# A minibinder against a Thiothrix association-domain protein

An arginine stood out on the target's helical surface, its long, charged side chain surrounded by small alanines. The target was a Thiothrix protein containing a calcium/calmodulin-dependent protein kinase II association domain, and its partner was a 66-residue minibinder. Nothing was measured at the bench; all structures and effects on binding were computed.

Target sequence: MTSRVTTSASMQSRAPRGAVTGAYVGNTTPPPVDVDALFKRWDAALHTRSVDAVVACYSHDAVLLPTVADEPHVGHKSIADYFKHFLAGSPRGTVTERHVQVGWDMAVDMGTYSFVFADGRKVTARYTFVYRPRAGEWLITHHHSSVLPEQFCKV

Starting binder: SLRDLSPEEREAYMAQRIRLFLTMIGAAFGDKDEGDAAFNEFRKILRRQFDRAIFDRVYAEWEASR

That arginine, Arg41, met Phe21 from the binder's first helix and Gln49 from its second. Beside it, binder Ile25 covered target Ala44, Ala45, Thr48 and Ala53. Salt bridges joined binder Arg17 to target Glu137, and binder Arg48 to target Asp34.

## The first helix and the alanine-rich surface

Predicted binding after Gly26Thr was far worse than that of the starting design. This first-helix glycine had no steady contact with the target, yet the mutant could not be placed reliably. A branched side chain may have crowded the binder's own fold, but the contacts offered no explanation.

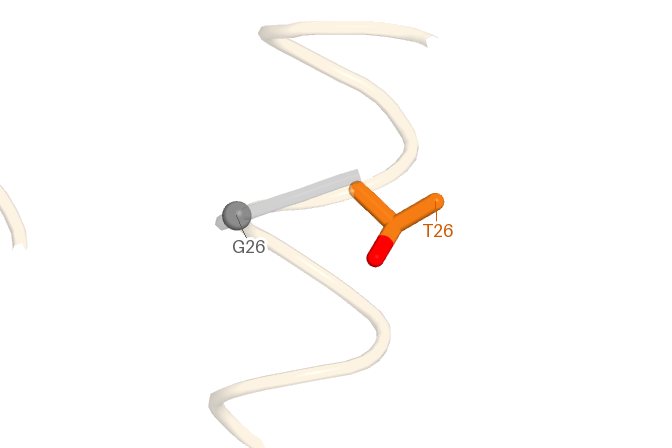
Gly26Thr on the earlier pose, with the old residue gray and the new orange; target residues, blue in other close-ups, are too distant to appear. In every panel, a dashed line is a polar contact in that particular model; the text counts only contacts that most of the models share.

With Phe21Arg and Phe50Arg, recognition of the target was expected to deteriorate sharply. Binder Phe21 had rested against target Arg41, Ala56 and Cys57, and Phe50, in the loop after the second helix, against Glu137. No dependable complex emerged. Trading both rings for positive charges near Arg41 plausibly cost packing and added repulsion.

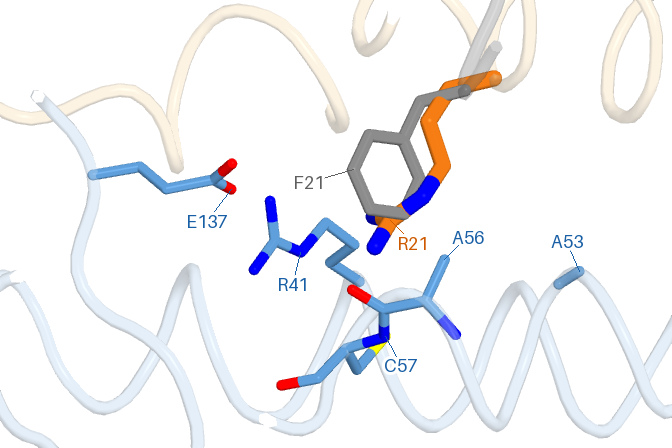
Phe21Arg on the earlier pose, with target Arg41, Ala56, Cys57 and Glu137.

The computed effect of Phe29Lys with Gly30Ala was a large improvement, and this mutant became the best design so far. Neither first-helix position had steadily touched the target before. Lys29 now lay against target Ala44, presumably through its aliphatic stem, while Ala30 still made no lasting contact. Alanine may have steadied the helix, although this pair alone could not apportion the credit.

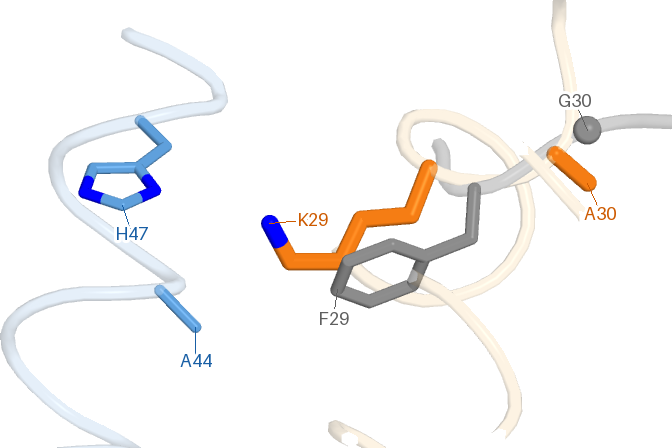
Phe29Lys and Gly30Ala, with target Ala44 and His47.

With Lys29 and Ala30 carried forward, modelled binding after Phe21Val and Phe50Ile was much poorer than that of the best design so far. The rings had contacted target Arg41 and Ala56, and Glu137, respectively, and without them the binder had no clear placement. Both replacements were hydrophobic, suggesting that reach or shape also mattered in at least one position.

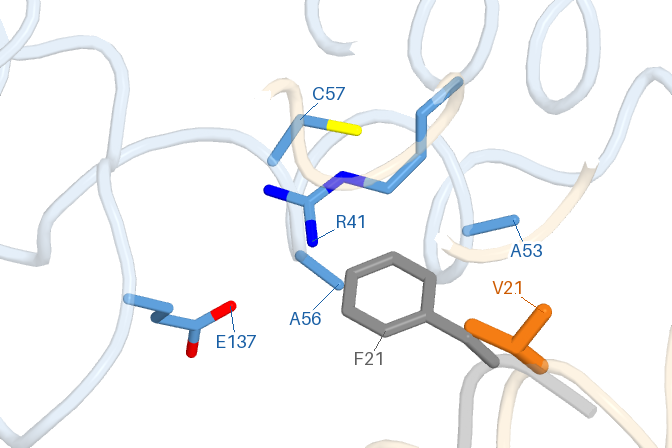
Phe21Val on the earlier pose, near target Arg41, Ala53 and Ala56.

## The edge at target Asp34 and the central contacts

When Ile25His and Arg48Trp were introduced, predicted recognition fell steeply. Binder Ile25 had fitted the alanine-rich patch, and Arg48 had paired with target Asp34. The mutant's position was uncertain. A polar imidazole probably suited those methyl groups poorly, and tryptophan could not supply a salt bridge, so either mutation could have been responsible.

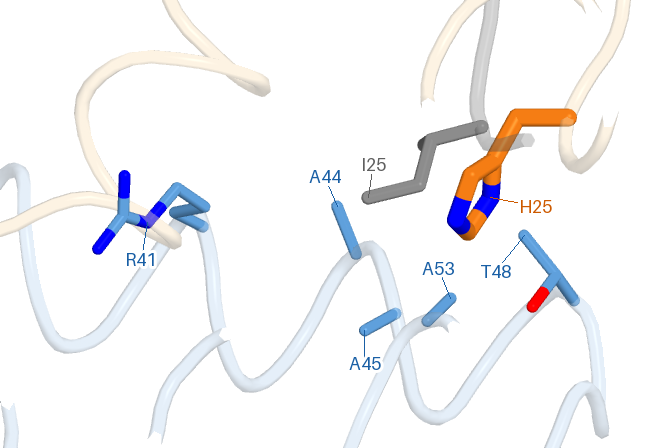
Ile25His on the earlier pose, with target Ala44, Ala45, Thr48 and Ala53.

The effect of Arg48Met alone was a large reduction in predicted binding. In place of the salt bridge to target Asp34, methionine only grazed Pro31 and Asp34. Binder Phe21 gained contact with target Cys57, but Ile25 and Lys29 both lost target Ala44. A long, neutral side chain was apparently no substitute for the charge, which may have helped seat the rest of the binder.

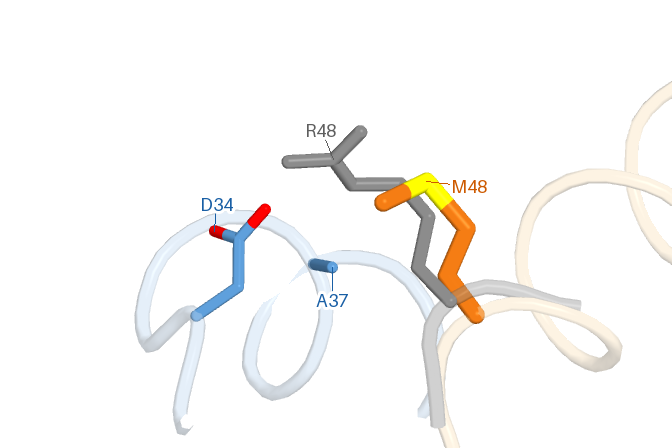
Arg48Met, with target Asp34 and Ala37.

Computed binding after Phe21Asn was far weaker than that of the best design so far. Where the ring had leaned on target Arg41 and Ala56, the short amide gave no trustworthy arrangement. This single mutation showed that position 21 mattered in its own right, probably because a broad ring can cover both an arginine side chain and a neighbouring methyl group.

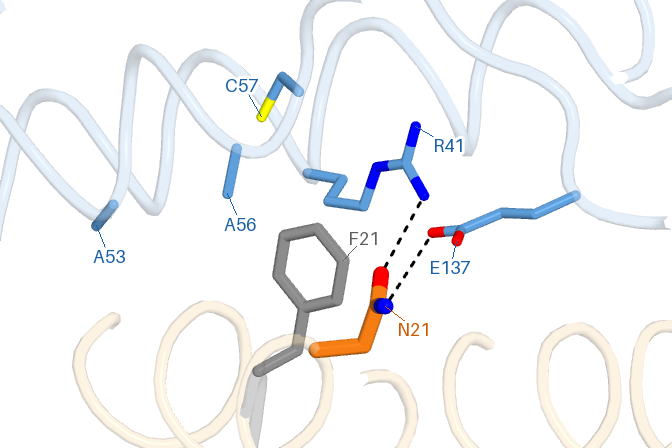
Phe21Asn, with target Arg41, Ala53, Ala56, Cys57 and Glu137.

## The periphery and the helices flanking target Arg41

With Arg10Gly, recognition was predicted to deteriorate badly. Binder Arg10, early in the first helix, had touched target Thr28 in the starting design but had no steady partner in the best design so far. Lost contacts therefore did not explain why the mutant failed to settle; glycine may have loosened the helix.

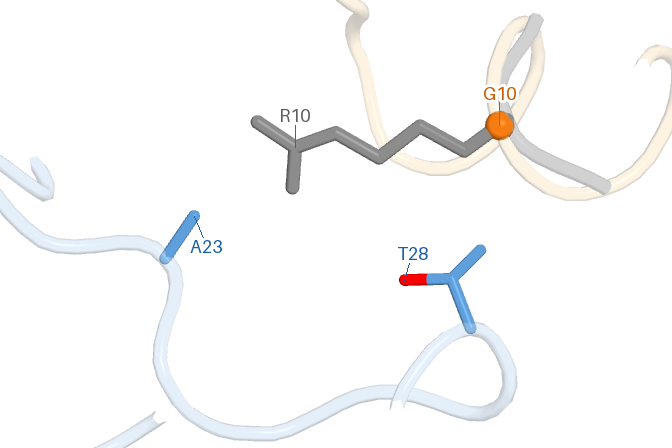
Arg10Gly on the earlier pose, with target Ala23 and Thr28.

The modelled effect of Arg48Leu with Ile54Ser was a large loss of binding, with no convincing bound arrangement. Leucine could not keep the salt bridge to target Asp34, echoing the methionine result. Binder Ile54, in the third helix, had no regular target contact, so any cost of serine there may have arisen within the binder.

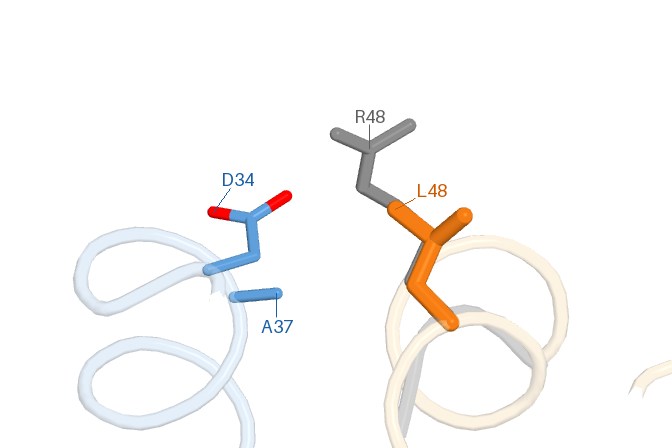
Arg48Leu on the earlier pose, beside target Asp34 and Ala37.

Binding after Phe42Met and Ile54Met was predicted to fall far below that of the best design so far. Phe42, on the binder's second helix, had lain against target Arg41 and Ala44, whereas Ile54 had no steady partner. The new contacts could not be read with confidence. Flexible methionines perhaps supported the interface or the helical bundle less firmly.

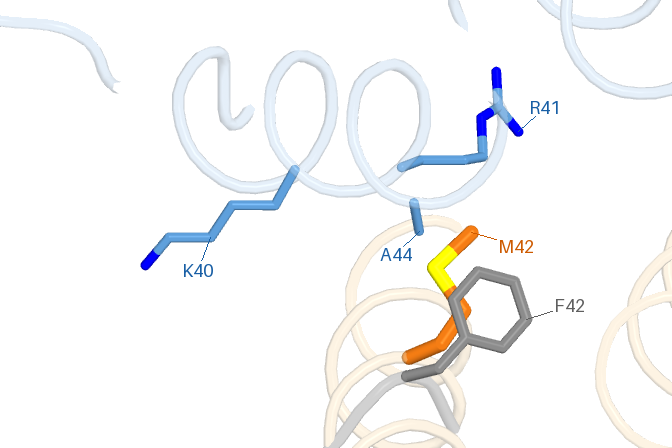
Phe42Met on the earlier pose, with target Lys40, Arg41 and Ala44.

Once Phe21Glu and Arg48Val were made, computed recognition worsened greatly. The pair removed both the ring against target Arg41 and Ala56 and the charge facing Asp34. One might imagine glutamate pairing with Arg41, but no reliable complex supported that idea, and both positions had already proved sensitive on their own.

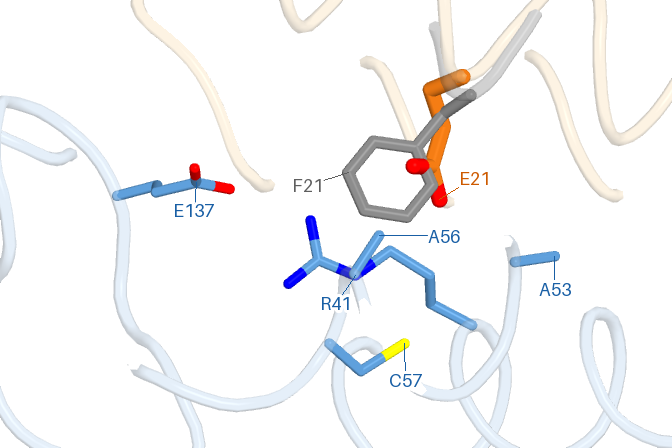
Phe21Glu on the earlier pose, near target Arg41, Ala56 and Glu137.

The effect of Leu46Gly with Asp51Ala was a steep drop in expected binding. Binder Leu46 had only brushed target Arg41, and Asp51, in the following loop, had no stable contact. Such slight involvement hardly explained the mutant's ill-defined placement, which may instead have reflected a destabilised second helix or loop.

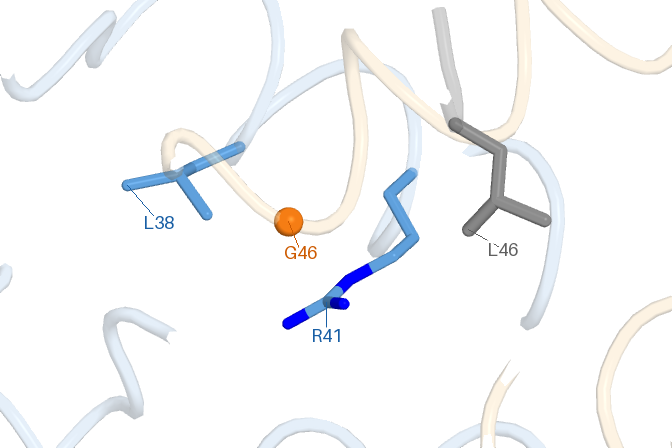
Leu46Gly on the earlier pose, with target Leu38 and Arg41.

Predicted binding after Leu20Val and Phe50Tyr was much worse than that of the best design so far. Binder Leu20 had skimmed target Ala56, and Phe50 had rested on Glu137. Although both mutations looked conservative, the bound geometry became uncertain. Valine's weaker helix preference or an awkwardly placed tyrosine hydroxyl could have contributed.

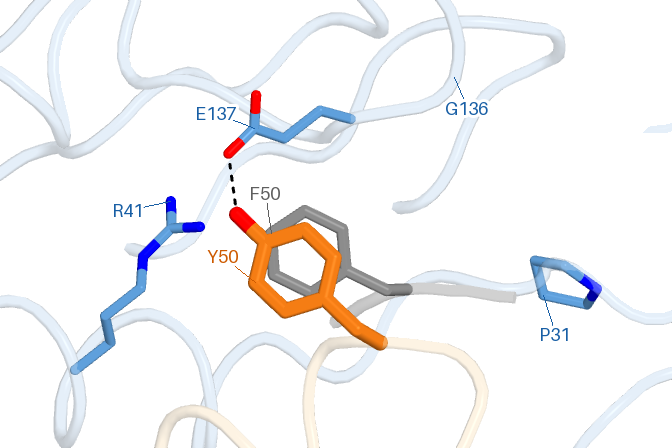
Phe50Tyr, with target Pro31, Arg41, Gly136 and Glu137.

## Along the target helix from Ala37 to Ala44

With Gln49Val, recognition was predicted to improve, and this mutant became the best design so far. Valine, at the end of the second helix, kept glutamine's contacts with target Ala37, Leu38 and Arg41. Elsewhere, binder Phe21 regained target Cys57, Leu46 settled against Arg41, and binder Glu34 formed a salt bridge with target Arg92. The compact, nonpolar side chain may have allowed a closer overall fit.

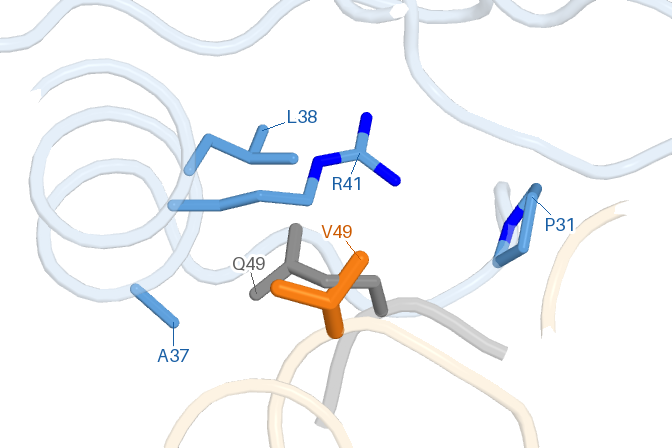
Gln49Val, with target Pro31, Ala37, Leu38 and Arg41.

With Val49 retained, the computed effect of Lys29Phe was a large reduction in binding. Lysine had contacted target Ala44, whereas the restored phenylalanine met Met106 in a shifted pose, and binder Ile25 lost target Ala44, Ala45 and Thr48. The ring may have favored a competing placement. Because Ala30 remained, this reversal showed that lysine itself mattered in this background.

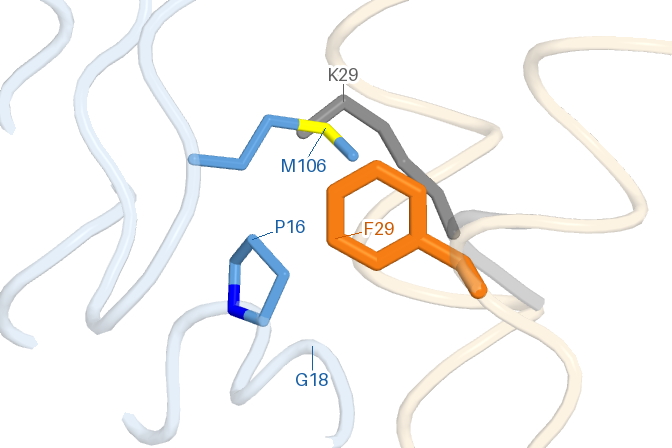
Lys29Phe, with the old binder laid onto the new pose, near target Pro16, Gly18 and Met106.

## Between target Arg41 and Glu137

Modelled binding after Met14His and Leu46Glu was far poorer than that of the best design so far. Binder Met14, on the first helix, had covered target Gly136 and Glu137, while Leu46 had pressed against Arg41. The more polar pair yielded no credible complex. These charged target residues seemed to serve partly as packing surfaces, though neither mutation was tested alone.

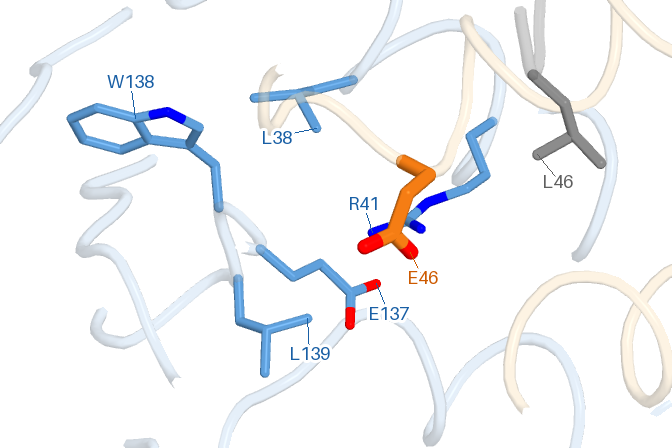
Leu46Glu on the earlier pose, with target Leu38, Arg41, Glu137 and Leu139.

With Phe21Trp and Phe50Leu, recognition was expected to continue about unaltered, and the pair was not carried forward. Trp21 kept the contacts with target Arg41, Ala56 and Cys57 and added a hydrogen bond to Glu137, which Leu50 still touched. Binder Leu2, Met24 and Phe42 gained target Arg134, Ala56 and Ala45, respectively, and binder Arg17 no longer sat close to the like charge of Arg41. However, binder Ile25 lost target Ala44 and Ala45, perhaps offsetting those gains.

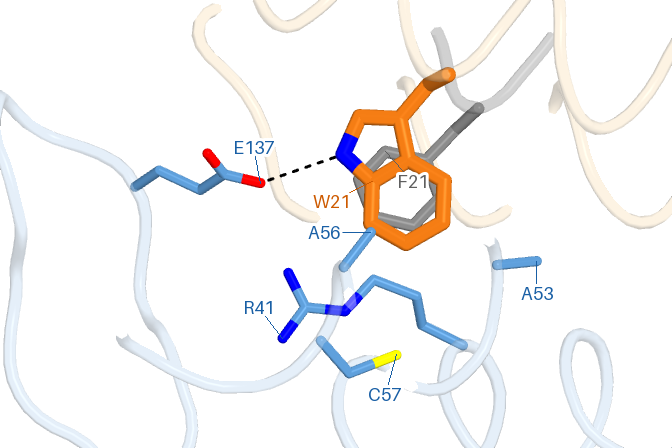
Phe21Trp, with target Arg41, Ala53, Ala56, Cys57 and Glu137.

## The interface as a whole

The best design overall carried Phe29Lys, Gly30Ala and Gln49Val, and its predicted binding was far better than that of the start.

Final binder: SLRDLSPEEREAYMAQRIRLFLTMIGAAKADKDEGDAAFNEFRKILRRVFDRAIFDRVYAEWEASR

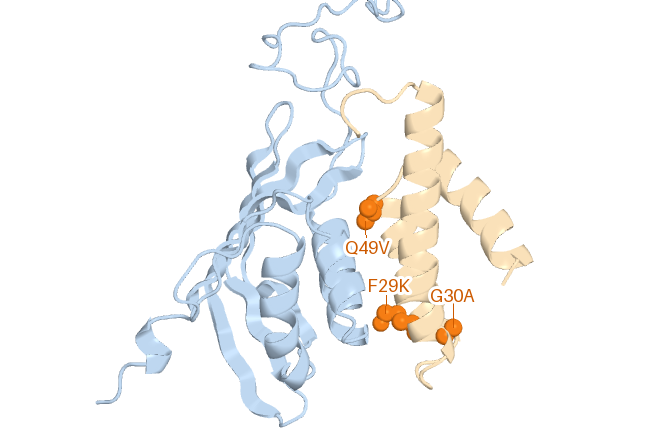
The final complex, with the target pale blue, the binder pale orange and side chains that differ from the start as orange spheres.

The predictions favored nonpolar packing around target Arg41: an aromatic ring at binder position 21, valine over glutamine at 49, and Ile45 and Leu46 alongside. On the alanine-rich surface they favored lysine over phenylalanine at 29, with Ile25 and Phe42 supplying hydrophobic cover. At the edge they favored Arg48, which in the final complex paired with target Asp34 and Asp36. Binder Met14, Arg17 and Phe50 gathered around target Glu137, and leucine served at 50 in the company of Trp21. Positions 14, 25, 30, 42, 46 and 50 were changed only in pairs, and 17 and 45 never, so their preferences remained less certain.

The predictions argued against small or charged residues at 21, neutral ones at 48, and acids placed near Arg41 at the expense of packing. They also disfavored threonine at 26 and glycine at 10, where the residues replaced had no steady target contact but may have supported the helix that presented much of the interface.